# Swaps in a nanobody designed against a YCII-related domain protein

The target was a YCII-related domain protein from Actinomycetes.

Target sequence: MKYLLIMHMDPALWESLAAERQQEVFDGHDTFQEVIRESGEMVVTKALDFPVNTVTVKVRNGAVETAQGPYVPHESFLCGYYVVDVPSKERAVELAALIPDAKLTAVEVREVIHEAGAVV

Starting nanobody, numbered sequentially along its chain: QVQLVESGGGLVQVGGSLRLSCVVSGSIFAIRNVGWYRQAPGKRREMVADISPFGGTKYAGSVKGRFTISRDNAKKTSYLQMNNVKPEDTGVYYCRLASRSSYWGQGTQVTVSS

Structure prediction before any mutation:
Amino acid sequence: MKYLLIMHMDPALWESLAAERQQEVFDGHDTFQEVIRESGEMVVTKALDFPVNTVTVKVRNGAVETAQGPYVPHESFLCGYYVVDVPSKERAVELAALIPDAKLTAVEVREVIHEAGAVV
Amino acid sequence: QVQLVESGGGLVQVGGSLRLSCVVSGSIFAIRNVGWYRQAPGKRREMVADISPFGGTKYAGSVKGRFTISRDNAKKTSYLQMNNVKPEDTGVYYCRLASRSSYWGQGTQVTVSS
Repeated sequence: MKYLLIMHMDPALWESLAAERQQEVFDGHDTFQEVIRESGEMVVTKALDFPVNTVTVKVRNGAVETAQGPYVPHESFLCGYYVVDVPSKERAVELAALIPDAKLTAVEVREVIHEAGAVV
Repeated sequence: QVQLVESGGGLVQVGGSLRLSCVVSGSIFAIRNVGWYRQAPGKRREMVADISPFGGTKYAGSVKGRFTISRDNAKKTSYLQMNNVKPEDTGVYYCRLASRSSYWGQGTQVTVSS
């Protein structure tokens, strides 16, 4: 089963951390990636750009409309994710708890219930 | 392969200014802290300045008010502006990209002369 482990960032919280704490977060992500690579559970990870660089697109009456910024503004934002292939939701939750962001903000665990892609 | 290349070092007079650059290969630059460190001969490498992906900065007490760290994510470059330099600022300056194993550049020499 595949799950998204969804990380959110709060810039004010991040900047409030001492440099040692920020380094622990980076170290924890490197350690986490080693764990899921070694277990064979890692599918992919992505980091996303900042909300200020987001373009929201709508189509109304056949016309494309664009706006700067996210569709739902918030103090925290989706900053990245892992896709893991695991035997159960309980395992996905265990992995999410190892991600450093779980101690600062939170990690959402959401099942991939459908996927499609280009043939490789 | 992440590579860091420092430049802009050289000879500078006491009280002068110098700007160092660190160009980073790889998209990981945008999501990591960048640090500047310095090492005088026979001494430990010491942190000088650090900048987060969000632009938050931290400085060693010995350089506060004289040095300014910045970053340009589009150019994957960090800058260290050194103003009012002192003889104690002499050393090899390294940039660092935050990671468990850390990525370091090869360093650039700064020599402060009277």

All structures and binding changes here were computed by a model, not measured.

1. We began with A98->M in the binder's CDR3, where the alanine lay against the target's F26. Taken on its own, the swap appeared to disfavor predicted binding. The model could not place the mutant reliably, so we had no new contacts to read. Perhaps the longer side chain was hard to accommodate in these surroundings. The starting design remained the parent sequence.

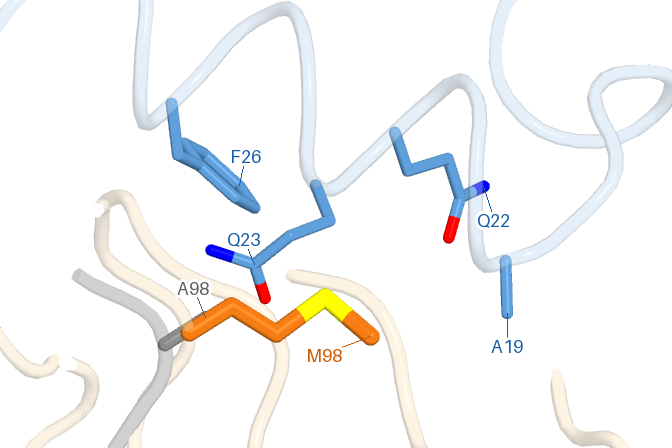
A98->M near target A19, Q22, Q23 and F26, with the old side chain gray, the new one orange and target residues blue, as in all the close-ups. Here and below, any dashes link polar atoms that lie close in one sampled model; some don't hold up in repeat predictions, and the text doesn't count them.

2. Next came F54->Y in CDR2 with R100->D in CDR3. F54 nestled among the target's M9, P11, W14, F50 and F77. R100 engaged target D27, D30 and T31 and formed a salt bridge with E34. The predicted verdict was an impaired binder. Its position was uncertain, and either swap could have been responsible: one brought a hydroxyl to a greasy patch, the other a negative charge to an acidic one.

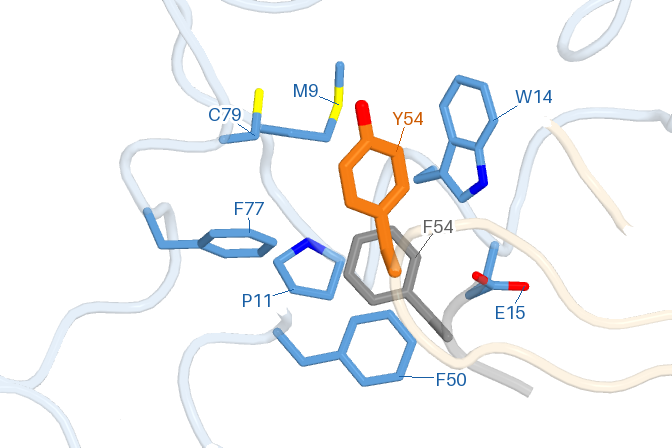
F54->Y among target M9, P11, W14, E15, F50, F77 and C79.

3. G56->Y changed a CDR2 glycine whose backbone hydrogen-bonded to the target's E15. Computationally, this mutant bound much less favorably than the parent sequence. No dependable complex emerged. Glycine allows close approaches and unusual backbone angles, and a bulky ring may have permitted neither.

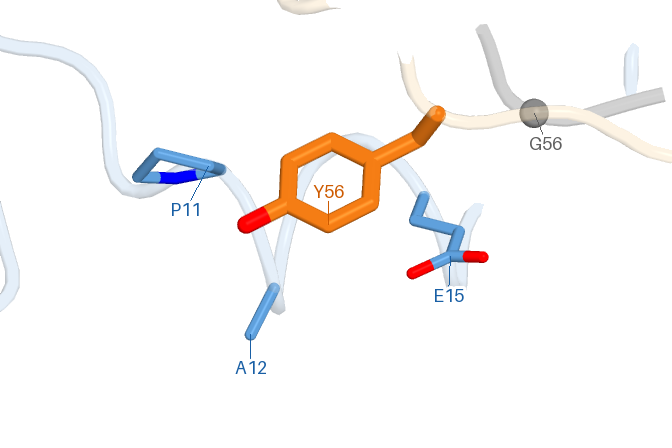
G56->Y beside target P11, A12 and E15.

4. S52->E replaced another CDR2 residue hydrogen-bonded to the target's E15. The modelled complex was likely far looser than with the parent sequence. Its geometry was unresolved, but the chemistry suggested a reason: a small hydrogen-bond donor had given way to a longer acid, facing another acid.

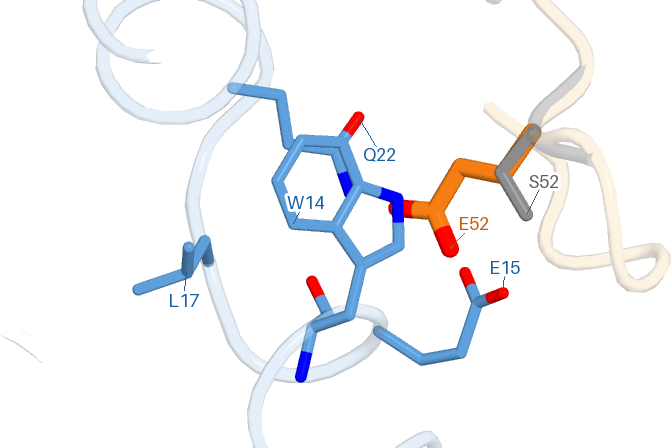
S52->E, overlaid on the parent pose, with target W14, E15, L17 and Q22.

5. We then had R32->K in CDR1 with P53->A in CDR2. R32 rested on the target's F26 and formed a salt bridge with D30, while P53 only grazed target W14 and F50. In the predictions, the pair appeared to compromise binding severely. There was no trustworthy arrangement to inspect. Lysine kept the charge, so losing arginine's shape or proline's rigidity might have mattered, but we could not separate the two.

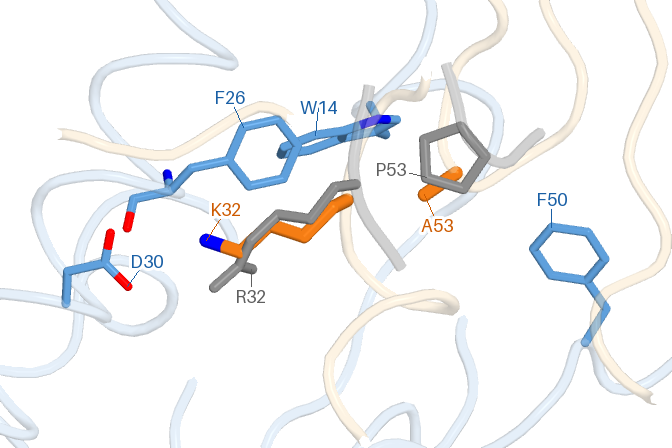
R32->K and P53->A with target W14, F26, D30 and F50.

6. R100->F exchanged the CDR3 arginine that bonded to the target's D27, D30, T31 and E34. Taken on its own, the swap appeared to favor predicted binding strongly. The phenylalanine settled against target F26, H29 and Q33, along one helical face. Burying a ring there was probably worth more than the arginine's polar bonds, which must compete with water at a protein's surface. This mutant became the parent sequence.

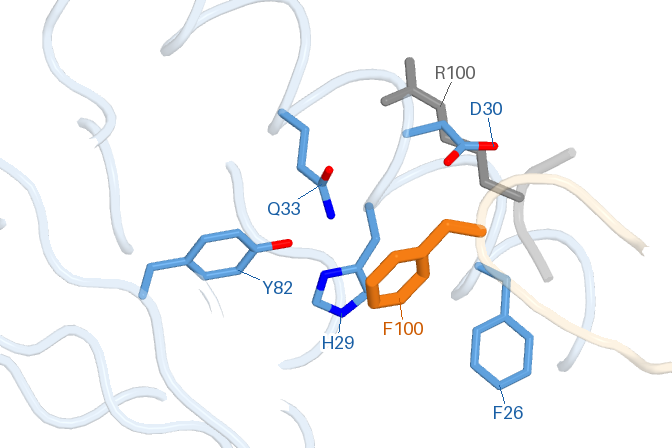
R100->F, with the old binder overlaid on the new pose, near target F26, H29, D30, Q33 and Y82.

7. F54->Y was now paired with S101->N in CDR3. F54 contacted the target's M9, P11, W14, E15, F50 and F77, whereas S101 just brushed D30. The computed verdict was a badly impaired binder. The tyrosine lost target M9 and F77, and binder N33 lost its hydrogen bond to target Q22. N101 only skimmed target D30 and Q33. The hydroxyl may have kept the ring from seating fully, though neither swap was tested alone.

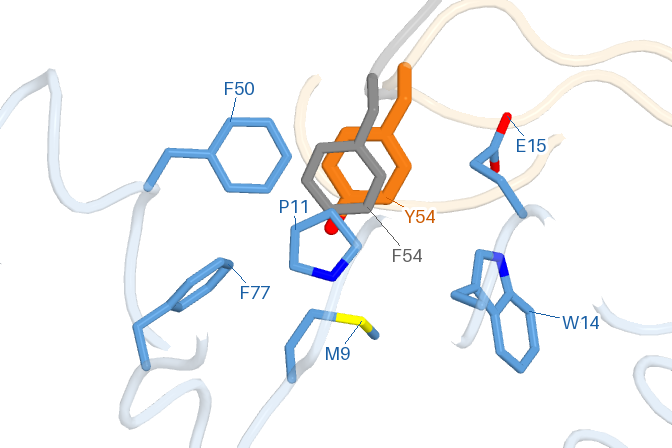
F54->Y with target M9, P11, W14, E15, F50 and F77.

8. N33->M altered a CDR1 asparagine that hydrogen-bonded to the target's W14 and Q22. Computationally, the mutant compared very unfavorably with the parent sequence. The model found no convincing way to dock it. Methionine is longer and lacks the amide, so it presumably could not replace those bonds.

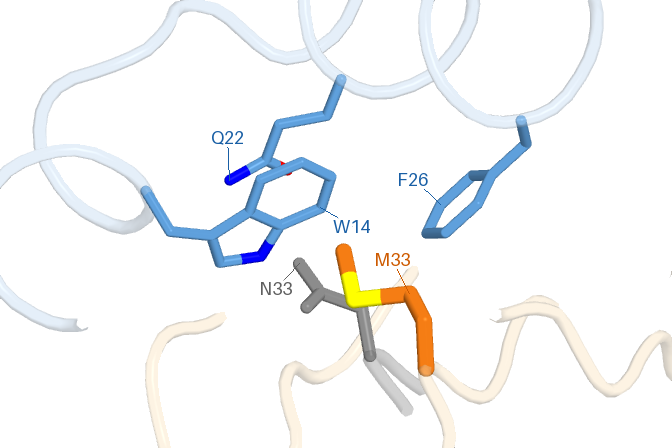
N33->M beside target W14, Q22 and F26.

9. R96->E reversed the charge of a CDR3 residue that leaned on the target's Q23 and hydrogen-bonded to it. The predicted complex was likely much looser than with the parent sequence. Its placement was unreliable. A shorter side chain may have failed to reach Q23, and an acid may have suited this acidic stretch of the target poorly.

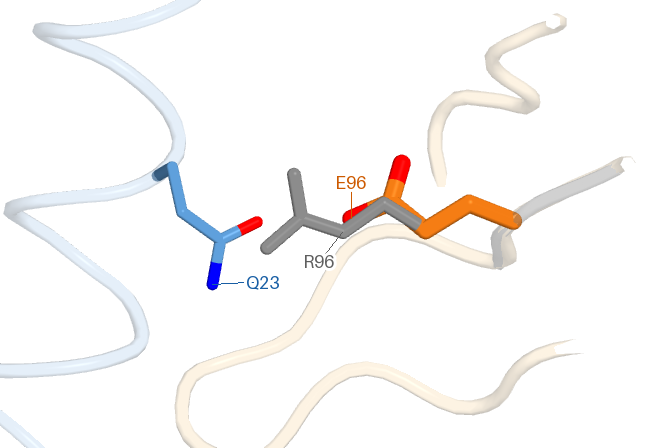
R96->E, overlaid on the parent pose, with target Q23.

10. K58->M changed a CDR2 lysine that hydrogen-bonded to the backbone of the target's L17 and touched A18. In the modelling, the swap appeared to compromise binding heavily. No clear binding mode was found. Methionine has much of lysine's length but no amino group, which pointed to the bond with that target loop as the important loss.

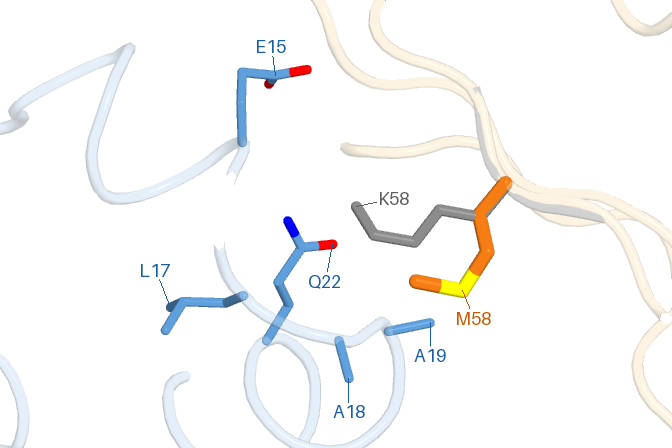
K58->M, overlaid on the parent pose, with target E15, L17, A18, A19 and Q22.

11. P53->L in CDR2 came with S99->V in CDR3. The proline now sat against the target's F50, and the serine had only glancing contact with target Q23 and F26. Taken together, the swaps appeared to disfavor predicted binding strongly. The structure was too uncertain to explain why. As in mutant 5, losing proline might have loosened CDR2, but a second swap again clouded the reading.

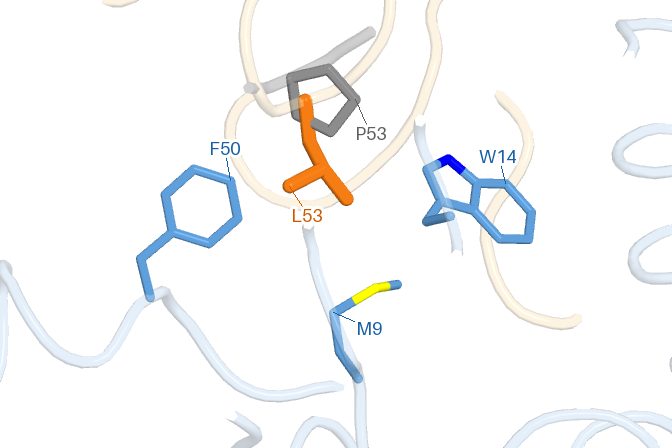
P53->L near target M9, W14 and F50.

12. We moved to F54->A with S101->T. The binder's F54 filled the patch around target M9, P11, W14 and F50, while S101 hardly reached D30. The predicted verdict was a greatly impaired binder. A54 made no lasting contact, and binder I31, N33 and G56 lost their links to target F50, W14 and E15, respectively. T101 gained a hydrogen bond to target Q33, and binder F100 reached target K46, C79 and G80. Those gains apparently could not offset the losses, which probably followed from removing the ring.

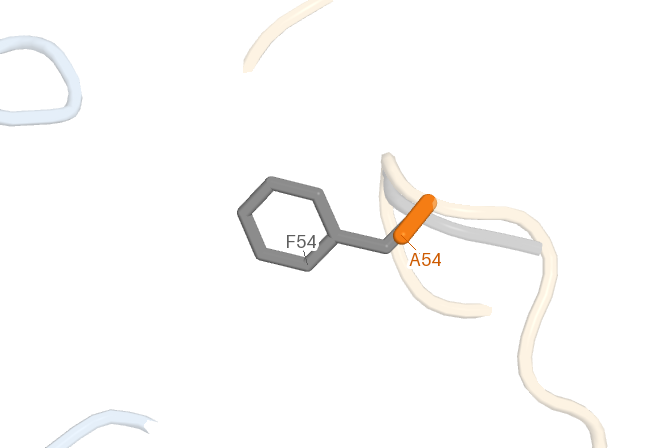
F54->A, with the old binder overlaid on the new pose and no target residue close enough to draw.

13. S99->I and F100->W enlarged two CDR3 neighbors. S99 skirted the target's Q23 and F26, and F100 lay on F26, H29 and Q33. Computationally, the mutant bound comparably to the parent sequence. I99 met target W14 and F26, while W100 reached M7, A47, C79 and G80 and hydrogen-bonded to T45. Binder R96 lost its hydrogen bond to target Q23 but touched F26, and binder Y37 and M47 moved against Q23. Gains and losses seemingly balanced, and the parent sequence stayed.

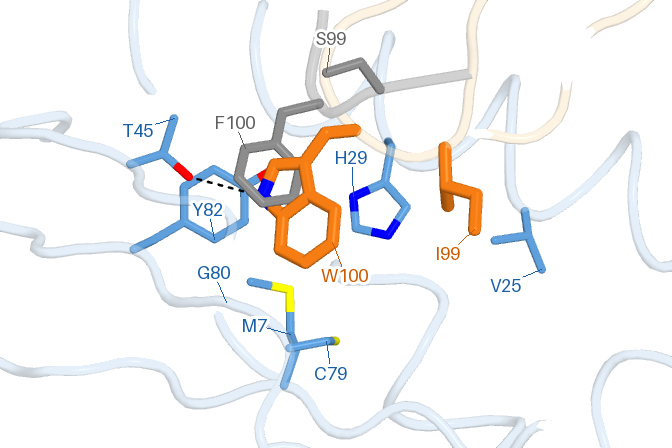
F100->W and S99->I, with the old binder overlaid on the new pose, among target M7, V25, H29, T45, C79, G80 and Y82.

14. S52->Y returned us to the CDR2 serine bonded to the target's E15. The computed complex was likely far looser than with the parent sequence. The model settled on no credible orientation. Tyrosine retained a hydroxyl but held it much farther out, so, as with glutamate, the side chain was probably too large for the site.

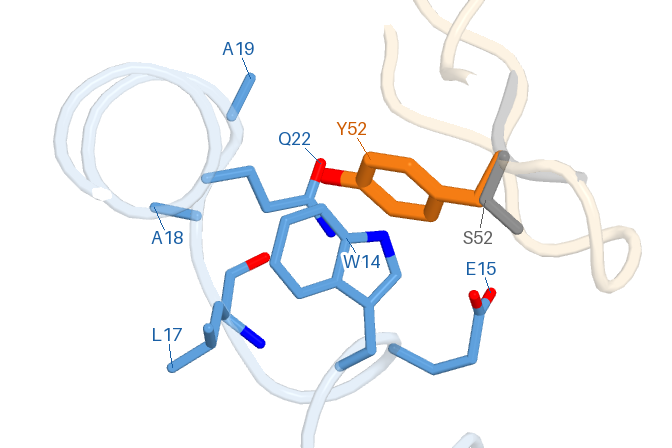
S52->Y, overlaid on the parent pose, with target W14, E15, L17, A18, A19 and Q22.

15. S52->A and R96->I changed the binder's hydrogen-bond partners for target E15 and Q23, respectively. In the predictions, the pair appeared to compromise binding sharply. We had no reliable structure. Neither new side chain could donate a hydrogen bond, which fitted the earlier results at both positions, although the blame could not be apportioned.

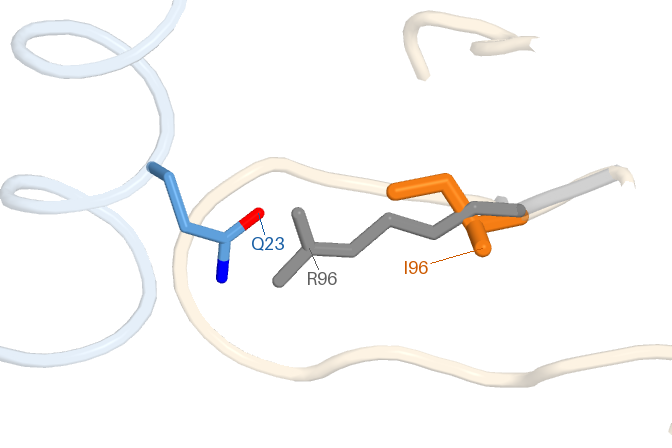
R96->I, overlaid on the parent pose, with target Q23.

16. A98->M was combined with F100->N in CDR3. A98 touched the target's F26, and F100 touched F26, H29 and Q33. Taken together, the swaps appeared to favor predicted binding. M98 spread across target Q22, Q23 and F26, while N100 lay against D30. The same methionine had been unfavorable in mutant 1, alongside R100, so its value may have depended on its neighbor at 100. Both swaps passed into the parent sequence.

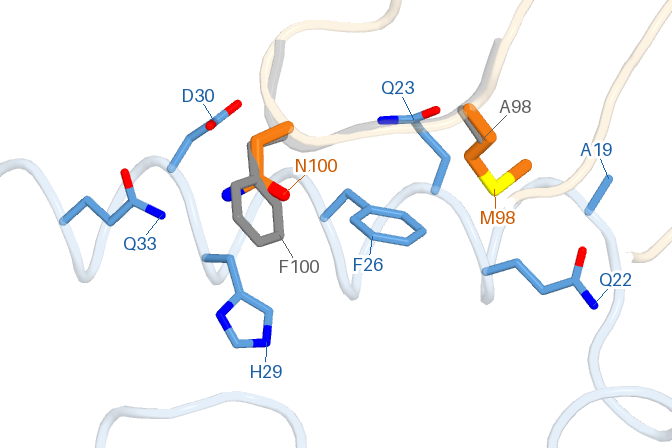
F100->N and A98->M with target A19, Q22, Q23, F26, H29, D30 and Q33.

17. I31->L in CDR1 accompanied R96->E in CDR3. I31 rested against the target's D49 and F50, and R96 hydrogen-bonded to target Q23. The modelled verdict was a severely impaired binder. Its docking was ambiguous. R96->E alone had been very unfavorable in mutant 9 and could have accounted for this, so we learned little about the leucine.

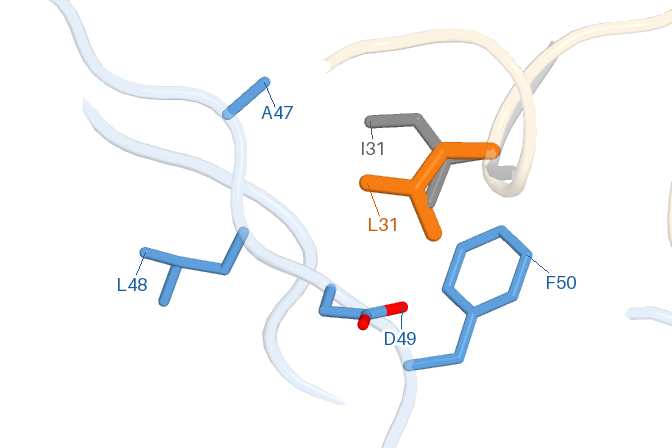
I31->L, overlaid on the parent pose, with target A47, L48, D49 and F50.

18. R32->A in CDR1 came with N100->L in CDR3. By now R32 only lay against the target's F26, without its original salt bridge, and N100 touched D30. Computationally, the mutant bound favorably compared with the parent sequence. A32 made no steady contact, but L100 reached H29 on the target's helix and M7 and A47 on its strands, and its backbone hydrogen-bonded to Q33. Binder N33 added contacts with target W14 and F26, and binder K58 with target A19, while F54 let go of target F77 and M98 of target Q22. Leucine plausibly filled a largely nonpolar recess, perhaps helped by the smaller residue at 32. Both swaps were carried forward.

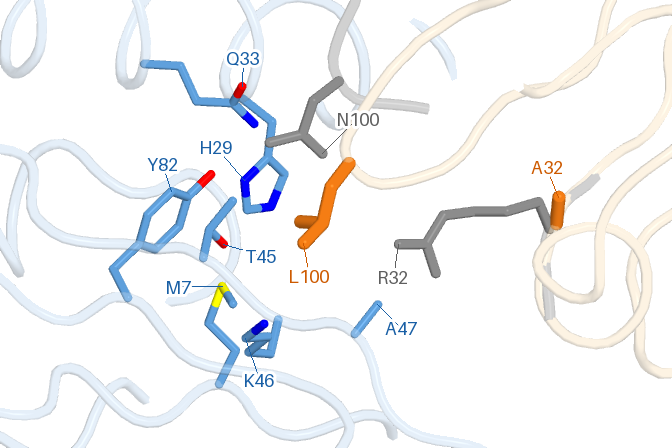
N100->L and R32->A, with the old binder overlaid on the new pose, near target M7, H29, Q33, T45, K46, A47 and Y82.

19. S99->D and L100->G changed adjacent CDR3 residues. S99 grazed the target's F26, while L100 contacted M7, H29 and A47 and bonded to Q33. The predicted complex was likely much looser than with the parent sequence. D99 still only grazed target F26, and G100 merely brushed F26, H29 and D30. Emptying the recess was a likely cause, though the added acid may have contributed.

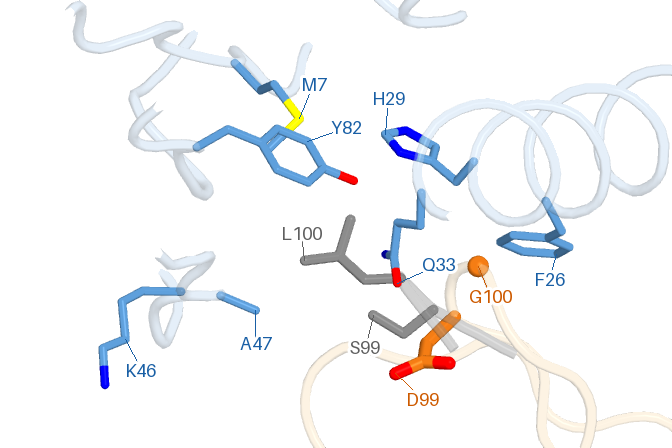
L100->G and S99->D with target M7, F26, H29, Q33, K46, A47 and Y82.

The best design overall was mutant 18, which differed from the start by R32->A, A98->M and R100->L. It had a confidently modelled interface and was predicted to bind far better than the starting nanobody.

Final sequence: QVQLVESGGGLVQVGGSLRLSCVVSGSIFAIANVGWYRQAPGKRREMVADISPFGGTKYAGSVKGRFTISRDNAKKTSYLQMNNVKPEDTGVYYCRLMSLSSYWGQGTQVTVSS

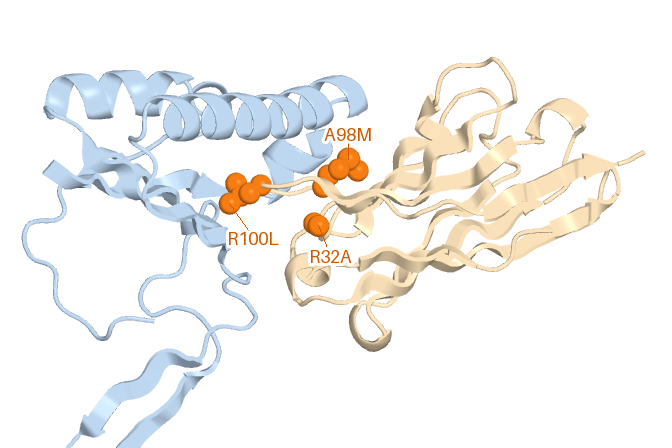
The whole final complex, with the target pale blue, the binder pale orange and the side chains that differ from the start as orange spheres.

So what did this target want? The predictions favored two nonpolar anchors. One was binder F54, against target M9, P11, W14 and F50, flanked by binder P53 and I31. The other was binder position 100, where phenylalanine clearly beat arginine and the final leucine lay between target M7, H29 and A47. Asparagine also served there when paired with M98, the binder methionine that covered target F26. Binder R32 proved dispensable in the final combination.

The predictions also favored keeping a set of well-fitted polar contacts: binder N33's amide to target W14 and Q22, the small S52 hydroxyl and G56 backbone to target E15, K58's amino group to the target L17 backbone, and R96 to target Q23. They argued against bulk at binder 52 or 56, acids at 52 or 96, and methionine in place of the donors at 33 or 58. Less directly, since those swaps came in pairs, they discouraged replacing F54 or P53, or cutting position 100 back to glycine.